# Designing a minibinder against a Lar family protein

The target is a bacterial restriction alleviation protein of the Lar family.

Target sequence: MDILESCPFCGSQHAKSSEVDIGGWMVECMDCHATGPMGRTEALSVTAWNRRHRQTPVHSQSVATAA

Starting binder sequence: SRRERAILREIARLVRRDAREVLREVRRRAPGLSSSAVERLAAKQMKYFHQYVLMVARERGVRSVEEAAALVNELFREKGDRIIRKVIELVRAQ

Predicted structure:
């Protein structure tokens, strides 16, 4: 599983992934409370969080640009 | 794209509608709970539901406002009762 990158909004290293619903994982920054896109697994939520460092929040594939 | 923005707006609109339904049902099923706590925790659960809808929409490749609406309705039919029960559980645990 990839390592959680720092929060793209505040730079905090205190983000963590949690299963917020059955089959739904999200990363949240514990300092500014920004949240990442939901993933089916912890690893997927971390991957989605880390992708925000690499692209703008409004751009991705198809409906995936929503997150 | 203009189409993607329309899809996102429709999902958000319907999630807000469903959030009102969750509040109504929590209040009906558990009328003695703090209104502010119910509102706060329901909003949090509906934020998660919104993200769940977006995740499934990506997986299925939703391409229209009509498909987005059908998806929100399908997923709320499947998860709405559990969301309501979770809000009640969380408020009672505070």
């Amino acid at each position: 599983m990839d390592i959680l990158e720092s929060c793209p909004f505040c730079g905090s290293q205190h983000a963590k992934s949690s299963e917020v619903d059955i089959g739904g994982w999200m990363v949240e920054c514990m300092d500014c409370h920004a949240t990442g896109p939901m993933g089916r697994t912890e690893a997927l939520s971390v991957t989605a969080w880390n992708r925000r460092h690499r692209q703008t929040p409004v751009h991705s594939q198809s409906v995936a640009t929503a997150a | 794209s203009r189409r993607e923005r329309a899809i996102l707006r429709e999902i958000a609109r319907l999630v807000r509608r469903d959030a009102r339904e969750v509040l109504r049902e929590v209040r009906r099923r558990a009328p003695g709970l703090s209104s502010s706590a119910v509102e706060r925790l329901a909003a949090k659960q509906m934020k998660y539901f919104h993200q769940y809808v977006l995740m499934v929409a990506r997986e299925r490749g939703v391409r229209s406002v009509e498909e987005a609406a059908a998806l929100v309705n399908e997923l709320f039919r499947e998860k709405g009762d559990r969301i309501i029960r979770k809000v009640i559980e969380l408020v009672r645990a505070q």

The structures here are computer models, and every effect on binding is predicted from them rather than measured.

1. What happens when I11V trims a side chain in the binder's first helix? Predicted affinity stays about the same. Neither isoleucine nor valine keeps a contact with the target here, so the missing carbon probably matters little. The starting design remains the parent sequence, on which new variants are built.

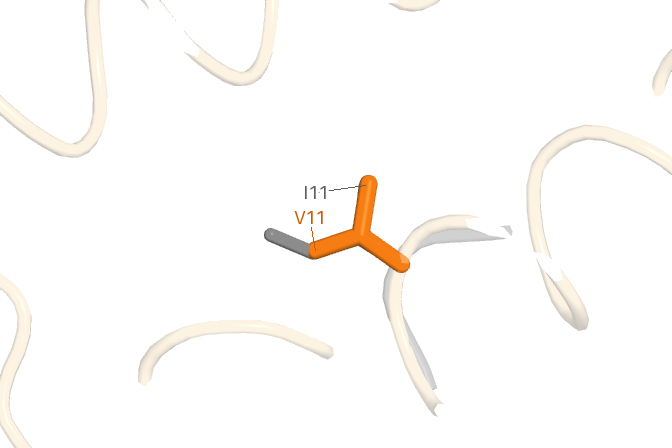
I11V on the binder, with the old side chain gray and the new one orange; target residues, blue in close-ups, are too distant to appear here. In every panel, a dashed line is a polar contact in that particular model; the text follows the consensus of the predictions, so the two can differ.

2. How does the binder take Y48E and E59R, both in helix 2? The predicted effect is strongly negative. Binder Tyr48 lies against target Val20 and Met26, while binder Glu59 forms a salt bridge with target Arg40. The variant cannot be placed reliably on the target. A charge on a hydrophobic patch and repulsion between arginines are both plausible causes, and neither mutation is kept.

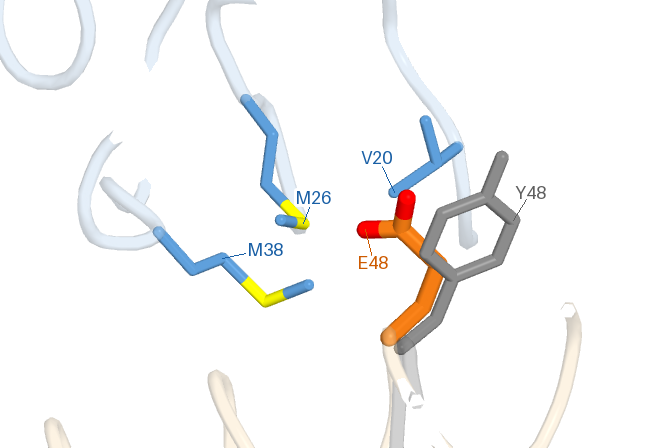
Y48E beside target Val20, Met26 and Met38.

3. Does M55E, in the same helix, help or hurt? It is expected to hurt badly. Binder Met55 rests on target Met38, Gly39 and Arg40, and with glutamate the model finds no convincing complex. Although an acid could pair with that arginine, the cost of burying a charge probably outweighs any attraction.

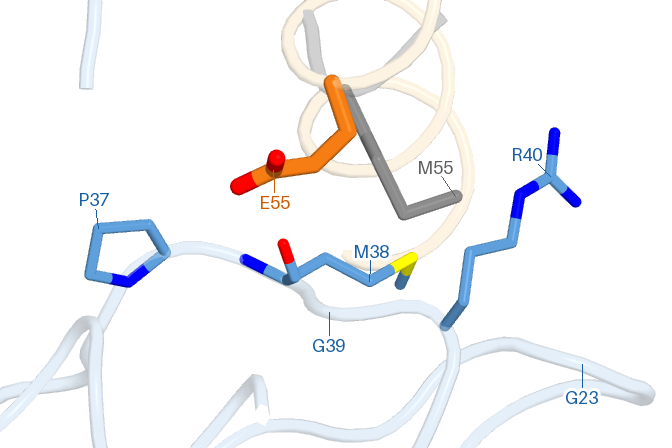
M55E near target Met38, Gly39 and Arg40.

4. What does the charge reversal R2E do at the start of helix 1? The calculation is essentially indifferent. Neither side chain stays in touch with the target, which likely leaves room for either charge. The parent sequence keeps Arg2.

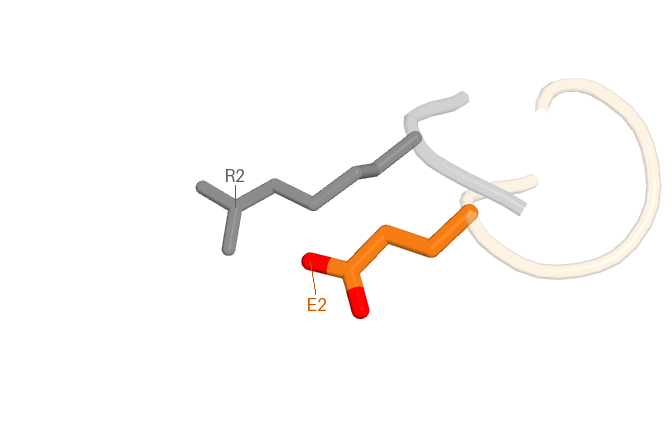
R2E on the binder, with no target residue close enough to show.

5. How do the aromatic replacements E4Y and M55F fare together? Predicted affinity falls sharply, and no dependable binding arrangement emerges. Binder Glu4 only grazes target Thr65, whereas binder Met55 sits against target Met38 through Arg40. A rigid ring may fit poorly where flexible methionine lies, though the effects of the two mutations cannot be separated.

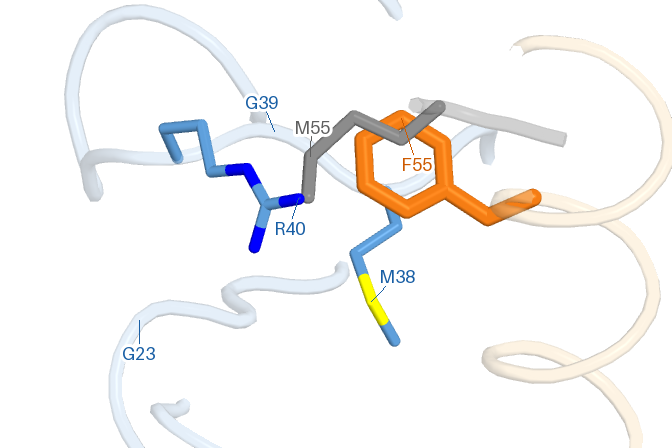
M55F with target Gly23, Met38, Gly39 and Arg40.

6. What follows from Q51N in helix 2 plus A70R in helix 3? Predicted affinity rises greatly, and this variant becomes the parent sequence. Binder Asn51 lies against target Met26 and Met38, as glutamine did, while binder position 70 stays off the interface. Elsewhere, binder Glu4 and Leu8 gain contact with target Ser62 and Val63, respectively, and binder Lys47 gains a hydrogen bond to the backbone of target His33. The salt bridge from binder Lys79 to target Asp21 is lost. The shorter amide may let the helix settle better, but neither mutation is tested alone.

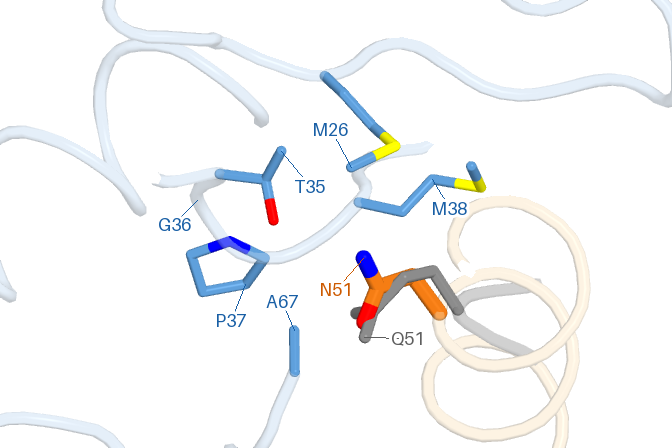
Q51N among target Met26, Gly36, Pro37 and Met38.

7. On this background, what comes of M55E with R82A? The pair is heavily disfavored by the calculation, which yields no trustworthy complex. Glutamate again replaces the methionine that covers target Met38. Alanine also removes the side chain of binder Arg82, which in this parent sequence forms a salt bridge with target Asp21 and a hydrogen bond to its backbone. M55E was damaging alone, so the cost of R82A is unknown.

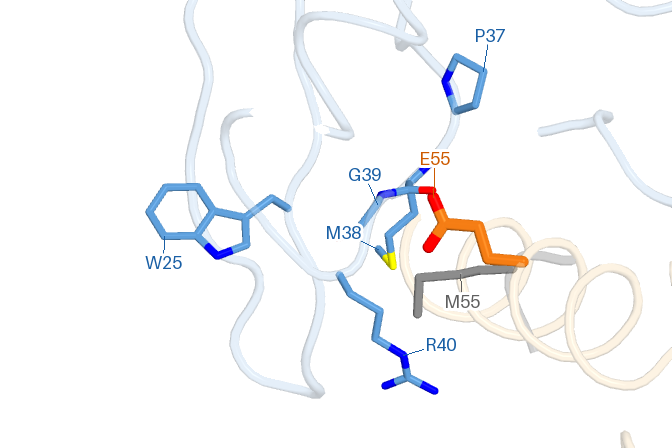
M55E with target Trp25, Met38, Gly39 and Arg40.

8. How does Y48M, which swaps a ring for a flexible hydrophobic chain, turn out? It is predicted to weaken binding greatly. Binder Tyr48 covers target Val20 and Met26 and hydrogen-bonds to target Glu28, but methionine keeps only the Met26 contact. The binder shifts, and its Lys47 and Arg58 lose their bonds to the target backbone. Hydrophobicity alone seems insufficient here; tyrosine's broad ring, and perhaps its hydroxyl, may set the position of the helix.

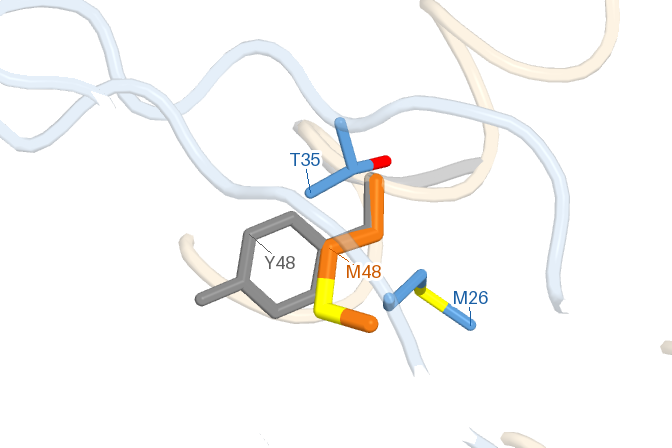
Y48M next to target Met26 and Thr35.

9. What about K47D together with Y52W? The predicted effect is negative. Binder Asp47 gives up lysine's contacts with target His33 and Thr35. Binder Trp52 still meets target Gly23 and Met38 but trades Ile22 for Gly24. The binder moves, and its Tyr48 loses the bond to target Glu28. The larger ring may displace the helix, or the new acid may be unwelcome near that glutamate.

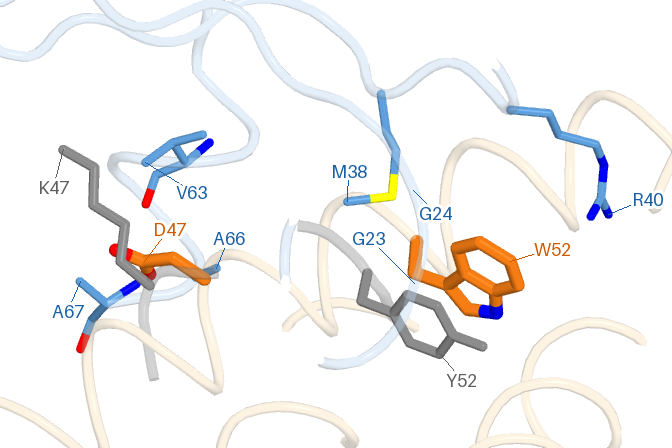
Y52W and K47D, with target Gly23, Gly24 and Met38 among the residues shown.

10. Does K47N alone make a difference? Predicted affinity hardly moves, and the parent sequence stands. Binder Asn47 merely brushes target Thr35, the bond to the target's His33 backbone disappears, and binder Tyr48 loses its bond to target Glu28. These polar contacts therefore look dispensable, which suggests that the ring is the more valuable part of Tyr48.

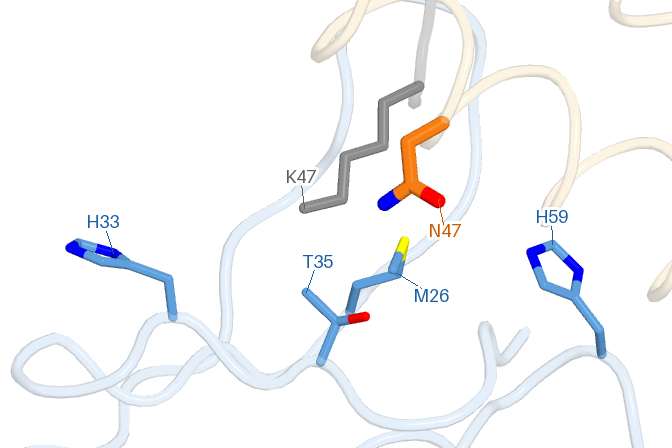
K47N near target Met26, His33 and Thr35.

11. What if R58Q and R82M replace two arginines with neutral residues? Predicted affinity drops steeply, leaving the binder's placement uncertain. In the parent sequence, Arg58 bonds to the backbone of target Met38, and Arg82 holds target Asp21 through charge, packing and hydrogen bonding. Glutamine has less reach and methionine cannot form a salt bridge, so either could contribute.

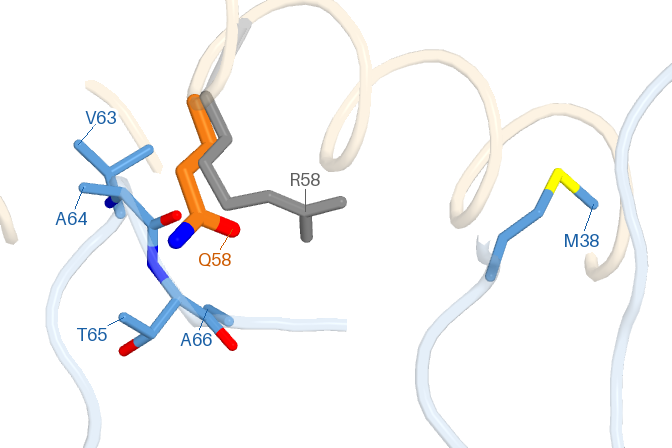
R58Q with target Met38, Val63 and Ala64.

12. Where does R58E, paired with V91A, leave the design? The predicted effect is about neutral, and neither mutation is carried forward. Binder Glu58 loses the bond to target Met38 and only skims target Val63, while binder Glu4 leaves target Ser62. Binder position 91 has no lasting contact either way. Since Arg58 appears replaceable, the loss of Arg82 becomes the likelier cause of the previous result.

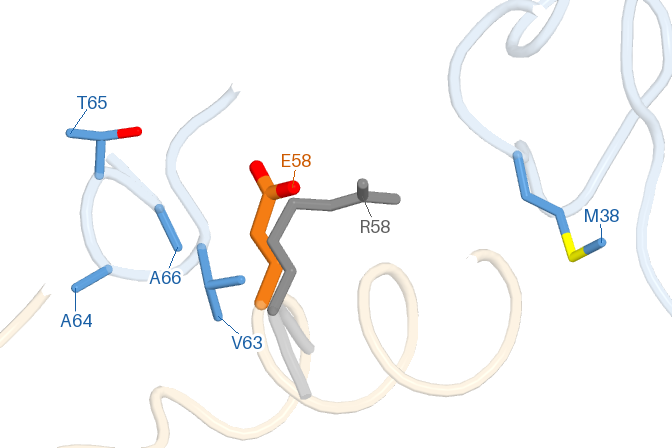
R58E beside target Met38, Val63 and Thr65.

13. What does K47R, which preserves the positive charge, do? It leaves predicted binding roughly level, so lysine stays. Binder Arg47 makes no lasting contact, and the binder repositions. Its Asn51 gains hydrogen bonds to the backbone of target Gly36 and Met38, while its Glu4 and Leu8 part from target Ser62 and Val63. The gains and losses may cancel.

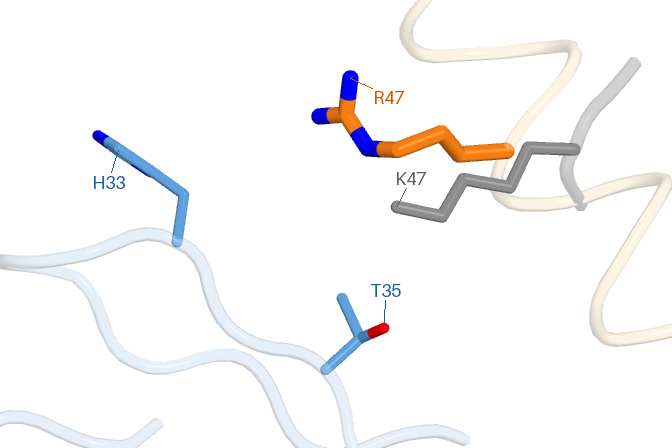
K47R near target His33 and Thr35.

14. Does L90E, toward the end of helix 3, matter? It is favored by the calculation and joins the parent sequence. Neither leucine nor glutamate keeps a target contact here, so local contacts do not explain the gain. Elsewhere, binder Lys47 gains a salt bridge with target Glu28, and binder Asn51 bonds to the backbone of target Gly36 and Met38. An indirect effect on how the helices sit is possible.

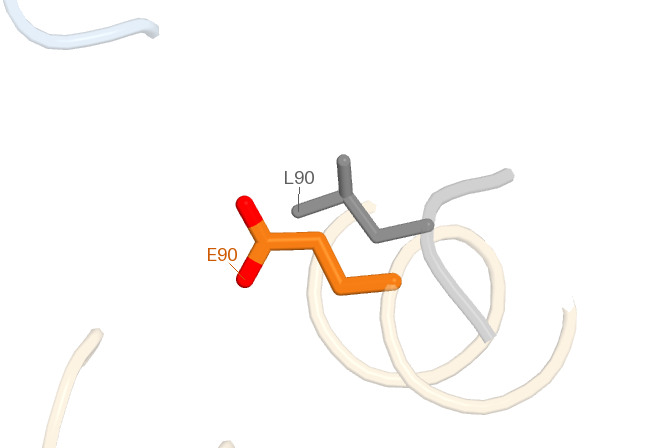
L90E on the binder, with no target residue near enough to draw.

15. How do E4H in helix 1 and H50F in helix 2 play out? Together they are expected to hurt. Binder His4 loses glutamate's hydrogen bond and packing with target Ser62, while binder Phe50 makes a new contact with target Ala64. The binder shifts, breaking the bonds from its Lys47 and Asn51 to the target backbone. The added hydrophobic contact apparently does not repay those losses.

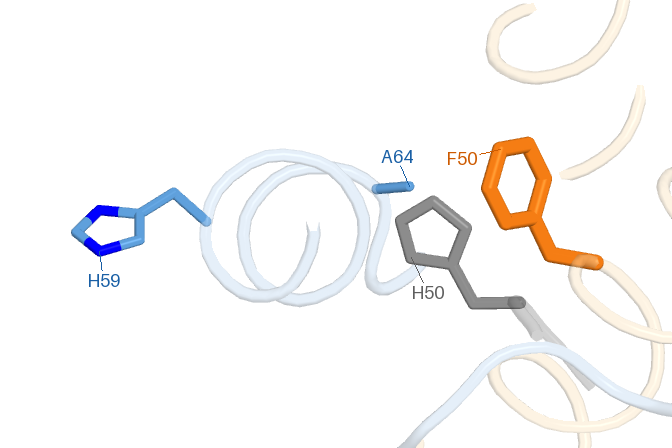
H50F with target His59 and Ala64.

16. What is the effect of Y52D, in the middle of helix 2? Modelled binding becomes far weaker, with no credible docked arrangement. Binder Tyr52 spans target Ile22, Gly23 and Met38. Aspartate is probably too short to cover that largely nonpolar surface, and its charge would be costly to shield from water.

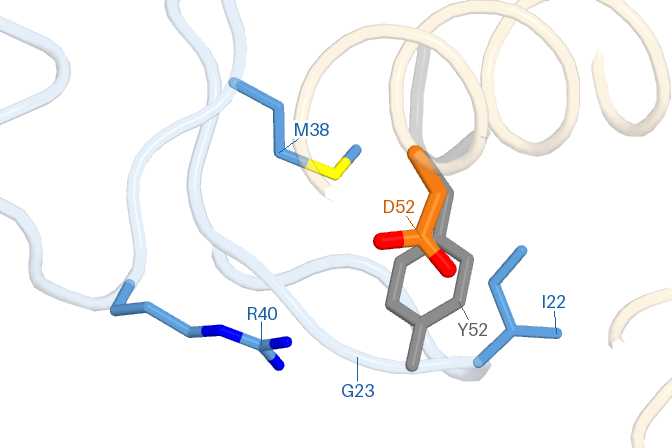
Y52D beside target Ile22, Gly23 and Met38.

17. How does N51V fare alongside R58E? The calculation strongly disfavors the pair. Binder Val51 touches target Pro37 and Met38, but its side chain cannot make asparagine's hydrogen bonds to the target backbone. Binder Glu58 loses arginine's contacts with target Met38 and Val63. R58E was tolerated in an earlier parent sequence, which points toward N51V, although losing the backbone bonds from both positions at once may be what matters.

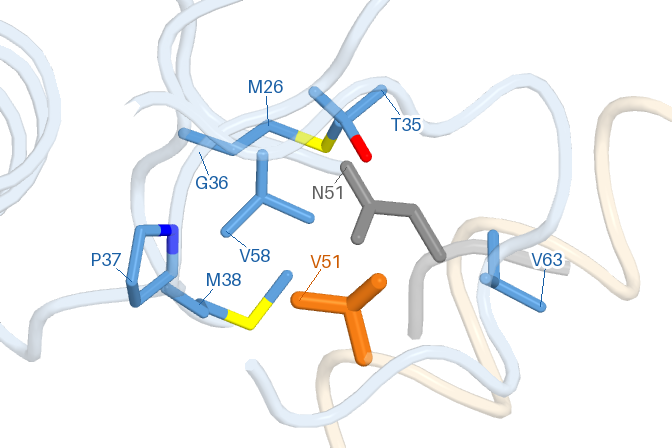
N51V among target Gly36, Pro37 and Met38.

The best design is variant 14, which carries Q51N, A70R and L90E. Its interface is modelled with confidence, and its predicted binding is far better than that of the starting design.

Final binder sequence: SRRERAILREIARLVRRDAREVLREVRRRAPGLSSSAVERLAAKQMKYFHNYVLMVARERGVRSVEEAARLVNELFREKGDRIIRKVIEEVRAQ

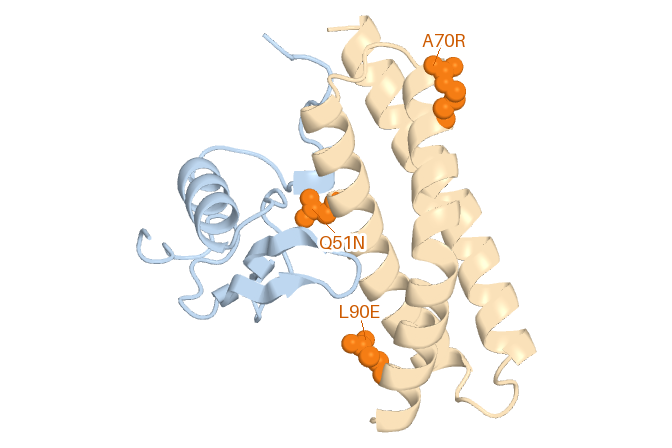
The final complex, with the target pale blue, the binder pale orange and the side chains that differ from the start as orange spheres.

The predictions favor a binder whose second helix covers the target's hydrophobic surface around Val20, Ile22, Met26 and Met38. On the binder, that means tyrosine rings at 48 and 52 and a flexible, nonpolar methionine at 55. At binder position 51, a short amide able to bond to the backbone of target Gly36 and Met38 appears preferred. Complementary charges flank this core, with binder Glu59 at target Arg40 and binder Arg82 at target Asp21. The evidence for positions 51, 59 and 82 comes only from paired mutations.

The calculations argue against acids at binder positions 48, 52 and 55, and against treating hydrophobic residues as interchangeable, as methionine at 48 shows. Binder positions 47 and 58 tolerate some replacements despite their modelled hydrogen bonds. Mutations away from the interface are often neutral, though glutamate at binder position 90 is predicted to help.